# Fitting a nanobody to a YgjP-like metallopeptidase domain

How do you grip a protein surface where oily side chains sit beside polar groups that are comfortable in water? Covering the oily parts pays, but every polar group buried along the way needs a new partner. That is our problem on this target, a YgjP-like metallopeptidase domain-containing protein from Lachnospiraceae.

Here is the target: MKYNEKYHIILPMEKYENMVQLWMHSEGSKIFKKKLNDFAREMNVHFNMVRIKNVKTIWGSCSSKKNLNFNFRLFFLPESLIDYVCVHELAHLKQMNHSKEFWNEVEKQIPDYKKRRDELKRYI

And here is our starting nanobody: EVQLVESGGGLVQPGRSLTLSCAASGFTVSKWGTGWYRQAPGKQRELVAAIVNTYTSYADSVKGRFTISRDNAKNSIYLQMNSLRPEDTALYYCAAYDPIFKKQYWGQGTQVTVSS

Predicted complex (target, then binder):
């Protein structure tokens, strides 16, 4: 099964020569694609496009066109917080607003999401 | 003040091994991206190996021969270079990347020369 046939992860391909480019081009993108696709399958959601950006302070976003964006700094977090951000943005594919229904979707995947959300604040 | 001080370069014969060290100060090595670049005369500086979080990566030209590692207690990073070839001859730079301020810092470099 090829999880990435319908999805594109667009890496920042500008003329930056830093050590993160090597990682993102080789192993980083593979690990992240698998993680995101696994959560999407478990949550029964589909996204259009995934981009990793190097310009914003927010951790992730989901557009009404189902395009996902993730901050490159995500990869410097503990894995539990990476998971939380992934699930948070995927939940927007079902609920665009942060309603009770939105948080119910997050809680189904991550029962301790409140703890992770609070912990994530220490990284801003 | 961020500082990166490389050591361990030298002249070695092809097929031999060498270990480069980089002592870091002014930041915690485990919290930033860290790695090694090299620049041969007349060529552009290229990334050789990197550590981001718990992940390591290597340029295709050095995979299987070079190993990057990190010692958090000594706040240092290392590059173990095995099966050295003449094309590995270059000035090797330790580098560090602050993911918050998006700034890369450089050491002064240590020369590695692989020659018969």

All the structures and binding effects I describe are computed, not observed. Numbering runs sequentially along each chain, without an antibody scheme. Mutated residues always belong to the nanobody, and the residues they touch belong to the target. Each candidate is made from the parent sequence, meaning the best design so far.

## 1. T34Y+V52N+Y97H

Thr34 in CDR1 grazes the target's Met19. Val52 in CDR2 rests against Val20, Trp23 and Phe76, and Tyr97 in CDR3 against Asn18, Met19 and Val20. Of the two, parent sequence and candidate, the better predicted binder is the parent. No reliable pose emerges. Putting more polar groups against oily partners may be the cost.

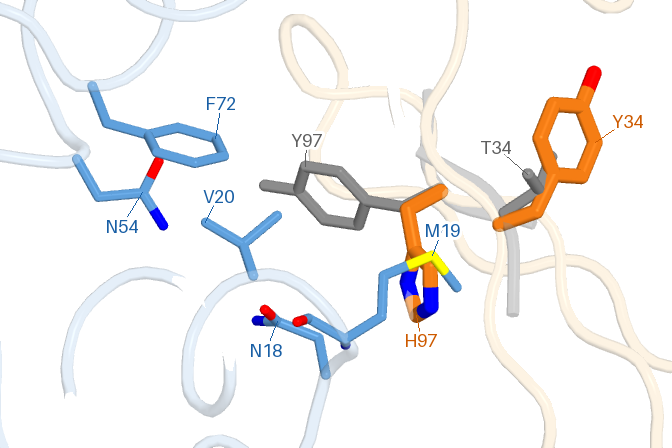
Y97H and T34Y overlaid on the parent's pose, with old side chains gray, new ones orange, and target residues, including Met19, Val20 and Phe72, blue. In every panel, a dashed line is a polar contact in that particular model; a bond that most other predictions lack is treated as absent in the text.

## 2. A96L

Ala96, at the base of CDR3, only brushes the target's Met19. Computed for A96L: weaker binding. The candidate has no dependable placement, so I can only suggest that leucine is too bulky here.

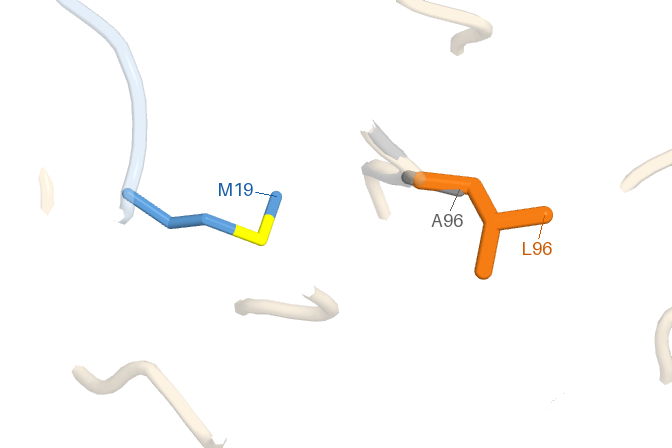
A96L overlaid on the parent's pose beside target Met19.

## 3. G35M+N53V

Gly35 in CDR1 grazes target Met19, while Asn53 in CDR2 hydrogen-bonds to the backbone of Phe75 and Leu77. I'd call this pair a predicted loser for binding. Its pose is uncertain. Valine's side chain cannot make those hydrogen bonds, though crowding by methionine could also contribute.

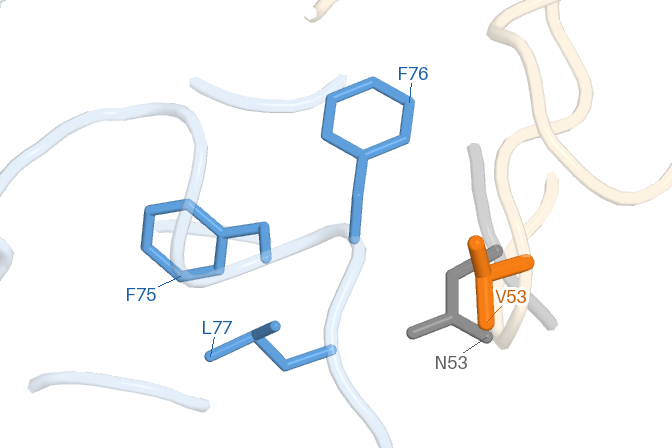
N53V overlaid on the parent's pose near target Phe75, Phe76 and Leu77.

## 4. V52I

Val52 sits among the target's Val20, Trp23 and Phe76, and isoleucine adds one carbon. Of the two sequences, the better predicted binder is the candidate, by far. Ile52 keeps those partners and reaches Met19, although the nanobody's Ser57 loses its packing against Trp23. The longer branch probably fills the hydrophobic space more completely. We carry V52I forward.

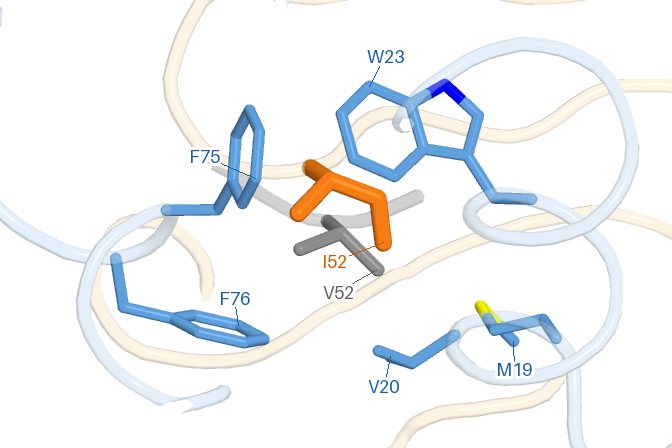
V52I among target Met19, Val20, Trp23 and Phe76.

## 5. I52M+P99N+K102F

Ile52 occupies that hydrophobic patch. In CDR3, Pro99 leans on target Phe76, and Lys102 lies against Asn54 and hydrogen-bonds to it. Computed for this trio: much weaker binding. There is no trustworthy pose to inspect. Giving up both isoleucine's branched shape and proline's rigidity may loosen the fit.

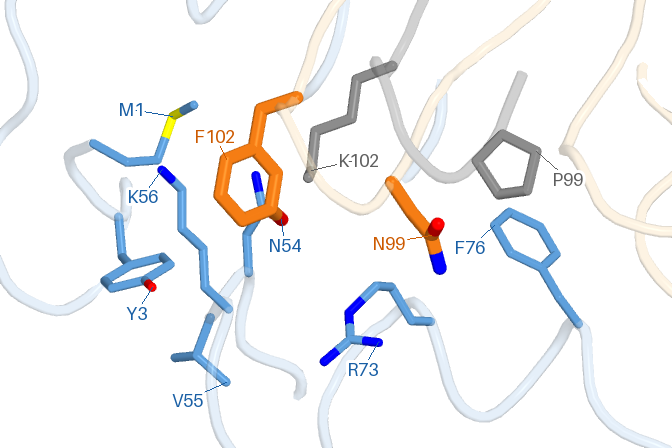
K102F and P99N with target residues including Asn54, Arg73 and Phe76.

## 6. G33E+S57N+K102T

Gly33 in CDR1 skims target Met19 and Phe76, Ser57 in CDR2 skims Trp23 and Glu27, and Lys102 bonds to Asn54. I'd call this a heavy loser for predicted binding. The complex is poorly defined. A charged glutamate beside oily residues is one suspect, but the mutations aren't separated.

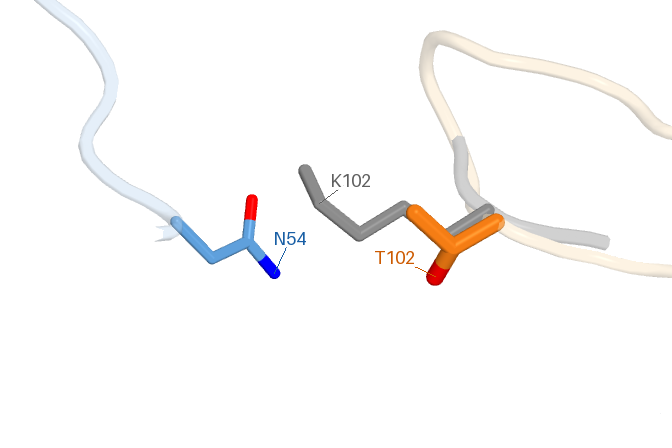
K102T overlaid on the parent's pose beside target Asn54.

## 7. G35V+I52V+N53D

Gly35 borders target Met19, Ile52 fills the patch, and Asn53 touches Phe76 while bonding to the backbone on either side. Between parent and candidate, the parent is expected to bind far better. No convincing pose appears. The candidate undoes the isoleucine gain, and aspartate lacks asparagine's side-chain hydrogen-bond donor, which may compound the loss.

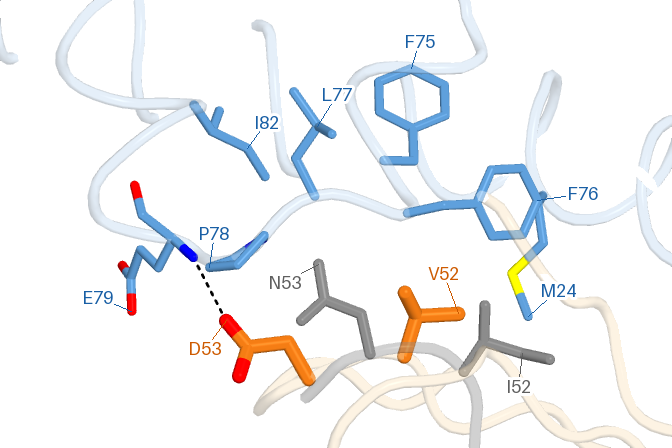
I52V and N53D with target residues including Phe75, Phe76 and Leu77.

## 8. K31L+I100R

Lys31 in CDR1 just reaches target Phe76, and Ile100 in CDR3 has no steady partner. Computed for K31L+I100R: weaker binding. Neither position changes its contacts. Elsewhere, the nanobody's Tyr97 and Gln104 let go of Asn18, and Gln104 loses its bond to the Met19 backbone, while its Leu47 gains Asn18 and its Ser57 gains Leu22. The effect looks indirect.

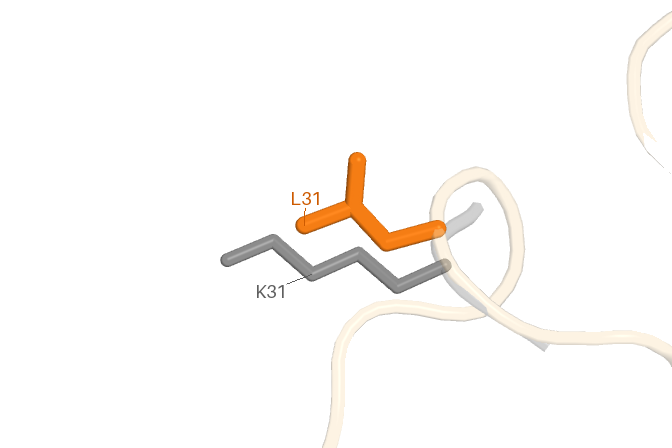
K31L, with no target residue close enough to draw.

## 9. Y97F+K102V

Tyr97 lies across target Asn18, Met19, Val20 and Phe76, and Lys102 bonds to Asn54. I'd call this pair a predicted winner for binding. Phe97 keeps the ring's partners and adds Phe72, and Val102 trades Asn54 for Phe72 as well. The backbone of the nanobody's Pro99 and Ile100 now hydrogen-bonds to target Arg73. Shedding a hydroxyl and a charge plausibly lets CDR3 settle onto the aromatic surface. Both mutations join the parent sequence.

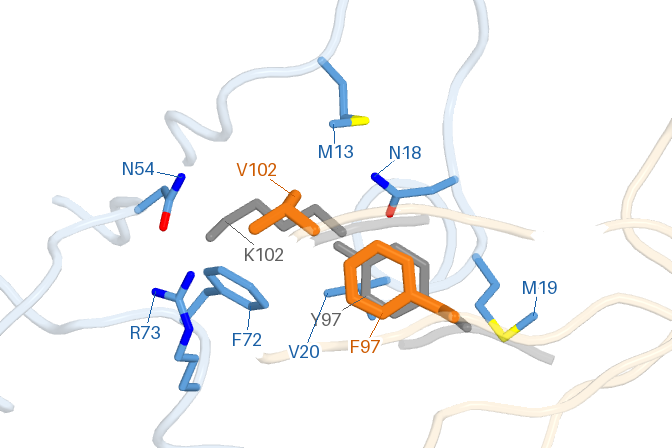
Y97F and K102V with target residues including Met19, Asn54, Phe72 and Arg73.

## 10. I52V+S57D+F97Y

Ile52 now contacts target Val20, Trp23 and Phe76, Ser57 brushes Trp23 and Glu27, and Phe97 bridges the Met19 region to Phe72 and Phe76. Of the two designs, the parent is the far better predicted binder. The candidate cannot be placed reliably. Poorer packing is plausible, as is repulsion between the new aspartate and target Glu27.

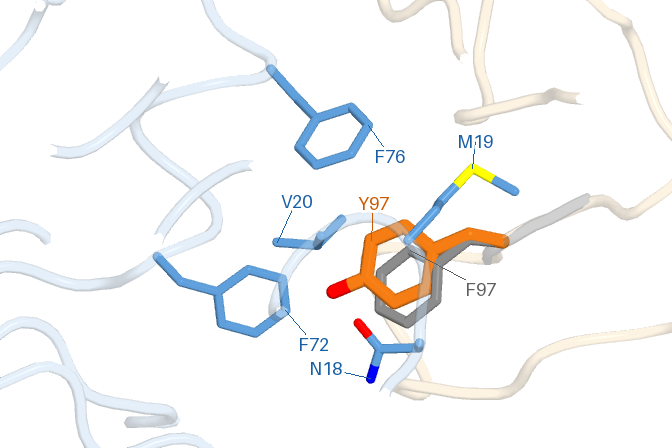
F97Y overlaid on the parent's pose near target Met19, Phe72 and Phe76.

## 11. Y55I+P99V+Q104M

Tyr55 in CDR2 covers target Trp23 and Ile31. Pro99 meets Arg73 and Phe76, and Gln104 in CDR3 touches Asn18 and bonds to the Met19 backbone. Computed for these mutations: much weaker binding.

Ile55 adds Glu27, Val99 keeps the Arg73 bond and adds Phe72, but Met104 merely grazes Met19. The nanobody's Val102 gains Tyr16, while its Ile52 slips off Val20. The new contacts apparently cannot repay the loss of an aromatic ring and a hydrogen bond.

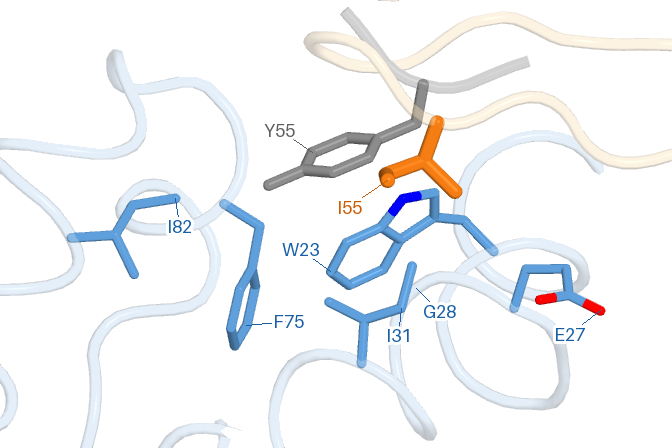
Y55I with target residues including Trp23, Glu27 and Ile31.

## 12. G33I+I52R+F97H

Gly33 skims target Met19 and Phe76, while Ile52 and Phe97 both press against Val20 and Phe76. I'd call this a loser by a wide predicted margin. No clear pose results. Burying arginine's charge in an oily patch is probably costly, whatever the other mutations add.

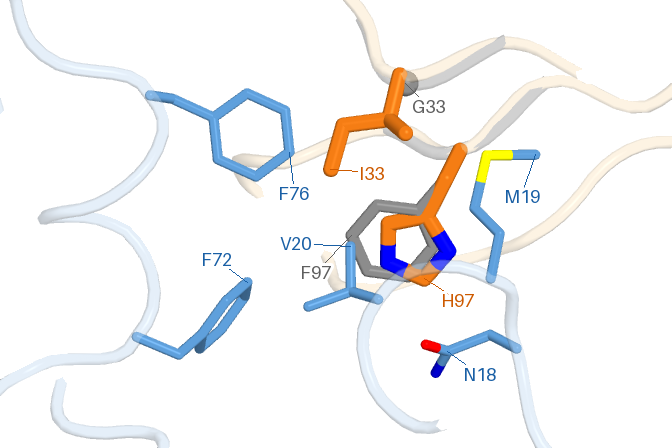
F97H and G33I overlaid on the parent's pose near target Met19, Val20, Phe72 and Phe76.

## 13. K31L+A96Y

Lys31 lightly touches target Phe76, as Ala96 does Met19. Of parent and candidate, the better modelled binder is the parent, by a long way. The pose is unresolved. Crowding at position 96 would fit the A96L result, although K31L has also appeared in a losing candidate.

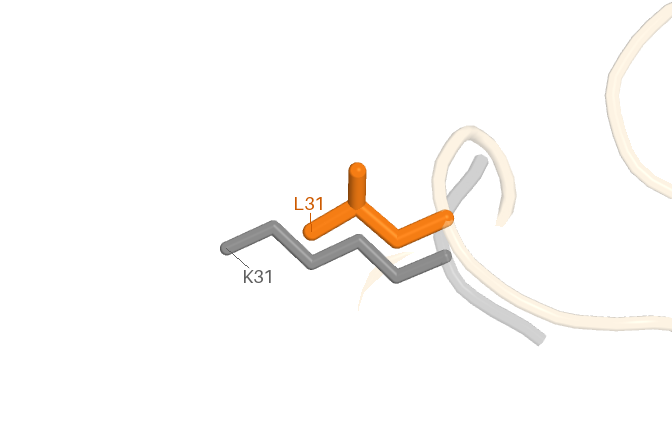
K31L overlaid on the parent's pose, with no target residue near enough to show.

## 14. V29L+F97Y

Val29 in CDR1 has no steady partner, and Phe97 contacts target Asn18, Met19, Val20, Phe72 and Phe76. Computed for V29L+F97Y: far weaker binding. Leu29 stays uninvolved. Tyr97 hydrogen-bonds to Asn54 but leaves Asn18 and Val20, and the nanobody's Val102 loses Phe72. The hydroxyl may pull the ring out of its seat.

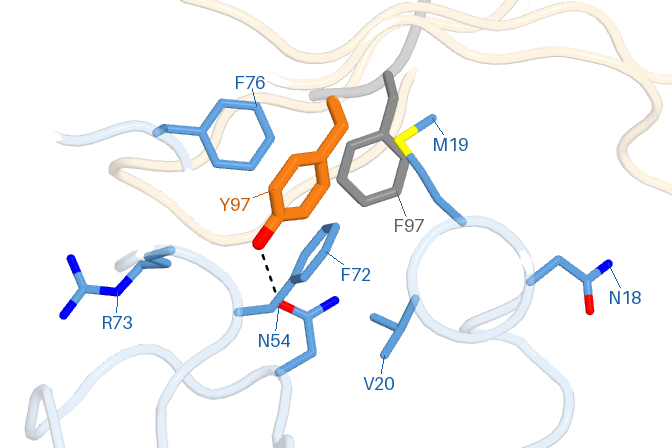
F97Y with target residues including Asn18, Val20, Asn54 and Phe72.

## 15. G33V+P99A

Gly33 borders target Met19 and Phe76, while Pro99 rests on Phe76 and bonds through its backbone to Arg73. I'd expect this pair to be a big loser for binding. With no credible pose, I can only infer that valine crowds the interface or that alanine relaxes CDR3.

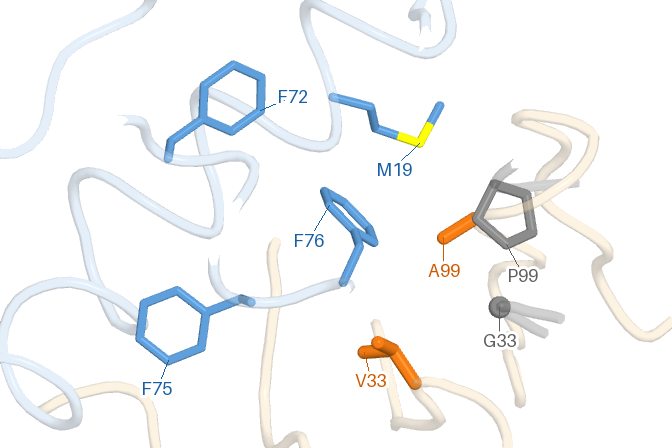
P99A and G33V near target Met19, Phe72, Phe75 and Phe76.

## 16. A96K+F97Y+I100N

Ala96 grazes target Met19, Phe97 covers the hydrophobic patch, and the Ile100 backbone bonds to Arg73. Of the two, the parent sequence is predicted to bind far better. The candidate's placement is doubtful. A long, charged side chain at 96 and the hydroxyl at 97 are both plausible burdens.

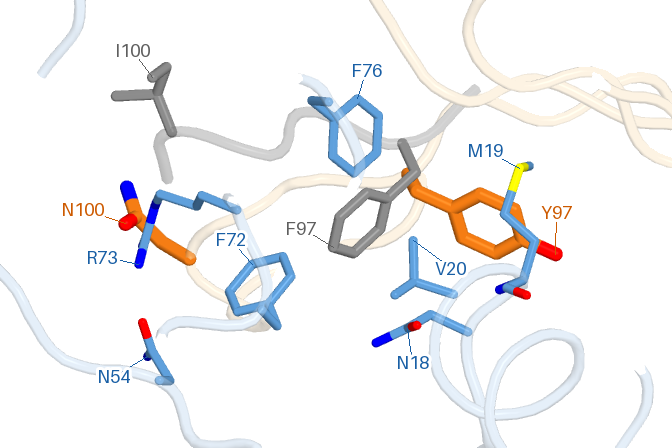
F97Y and I100N overlaid on the parent's pose near target Met19, Phe72, Arg73 and Phe76.

## 17. F97Y

Here we add only a hydroxyl to the ring that touches target Asn18, Met19, Val20, Phe72 and Phe76. Computed for F97Y: much weaker binding.

Tyr97 again bonds to Asn54 and abandons Asn18 and Val20, and the pose shifts. Some contacts form, but the nanobody's framework Tyr37 loses its bond to the Met19 backbone, its Ile52 loses Val20, and its Tyr55 loses Trp23. This isolates the value of phenylalanine in this parent. Satisfying the hydroxyl seems to cost good contacts across the interface.

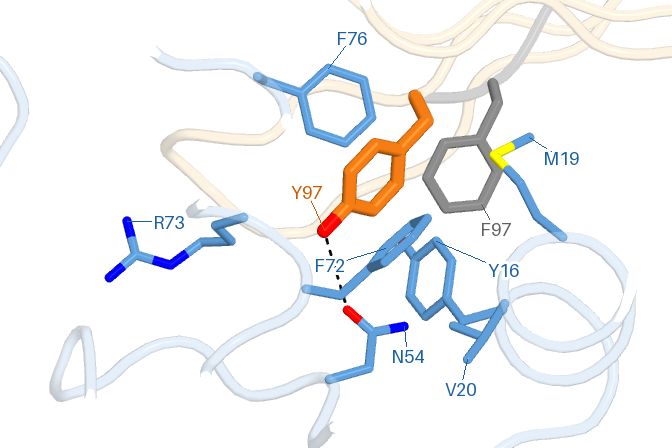
F97Y with target residues including Tyr16, Met19, Asn54 and Phe72.

## 18. F97N

The same ring, spanning target Met19, Phe72 and Phe76, gives way to a small amide. I'd call F97N a severe loser for predicted binding. Asn97 hydrogen-bonds to Asn18 and retains Met19 and Val20, but reaches neither phenylalanine. The lost aromatic packing likely outweighs the new bond.

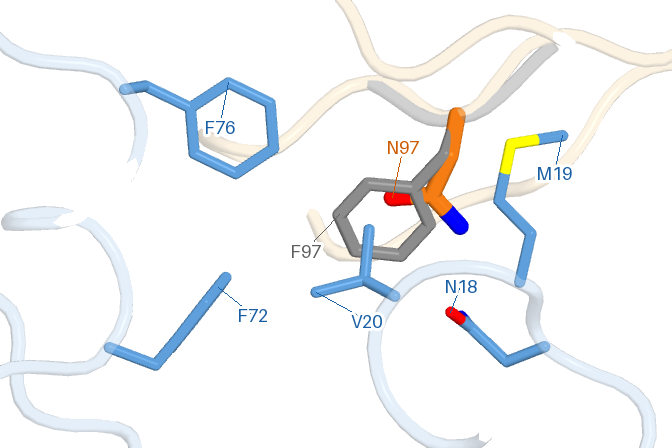
F97N among target Asn18, Met19, Val20, Phe72 and Phe76.

## 19. V29A+I100R+F101T

Val29 and the CDR3 residue Phe101 have no steady partners, while Ile100 bonds through its backbone to target Arg73. Of the two, parent and candidate, the better predicted binder is the candidate. Arg100 keeps that bond, Ala29 and Thr101 make no lasting contact, and the nanobody's Tyr37 gains a bond to the target's Glu17 backbone. These contacts don't readily explain the gain, and no single mutation earns the credit. We keep all three.

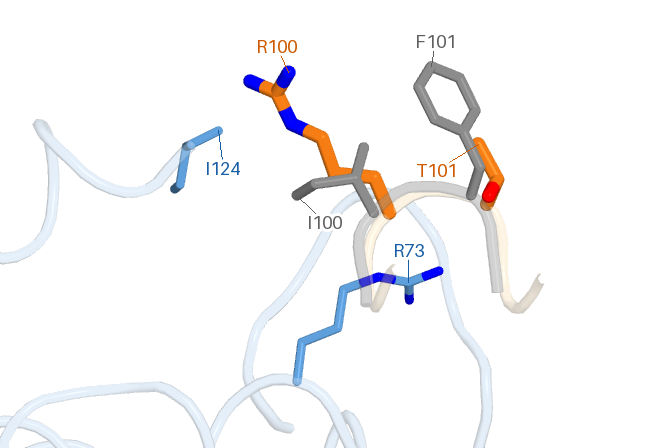
I100R and F101T near target Arg73 and Ile124.

## What the predictions favor

The best design carries V29A+V52I+Y97F+I100R+F101T+K102V and is predicted to bind far better than the start.

Here is its sequence: EVQLVESGGGLVQPGRSLTLSCAASGFTASKWGTGWYRQAPGKQRELVAAIINTYTSYADSVKGRFTISRDNAKNSIYLQMNSLRPEDTALYYCAAFDPRTVKQYWGQGTQVTVSS

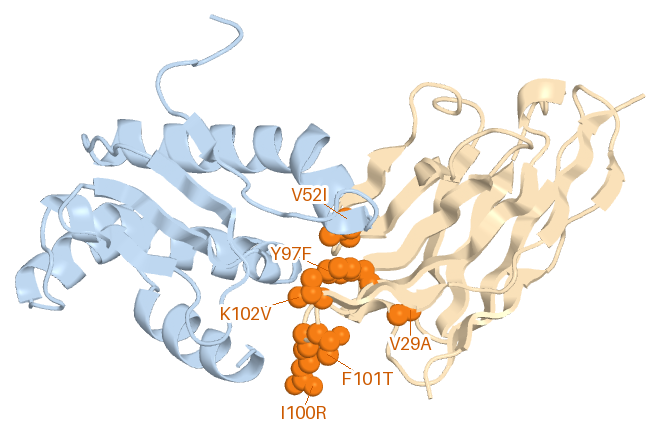
The final complex, with the target pale blue, the nanobody pale orange, and side chains that differ from the start as orange spheres.

So what does this target want? The predictions favor a closely fitted hydrophobic center over its Met19, Val20, Trp23, Phe72 and Phe76. On the nanobody, that means isoleucine at 52 and phenylalanine at 97, both backed by single mutations. Around them sit the nonpolar Leu47, Ala50, Pro99 and Val102 and the aromatic Tyr55, whose individual contributions are untested.

The favored polar side chains pair with the target's backbone: nanobody Tyr37 with Glu17 and Met19, Asn53 with Phe75 and Leu77, and Gln104 with Met19. In return, the nanobody's backbone at 99 and 100 engages target Arg73.

The predictions disfavor a hydroxyl or small amide at nanobody position 97 and added bulk at 96. Less certainly, because those mutations come in groups, they disfavor polar residues at 52 and replacing the glycines at 33 and 35. Above all, they argue against buying a new hydrogen bond at the expense of the hydrophobic fit.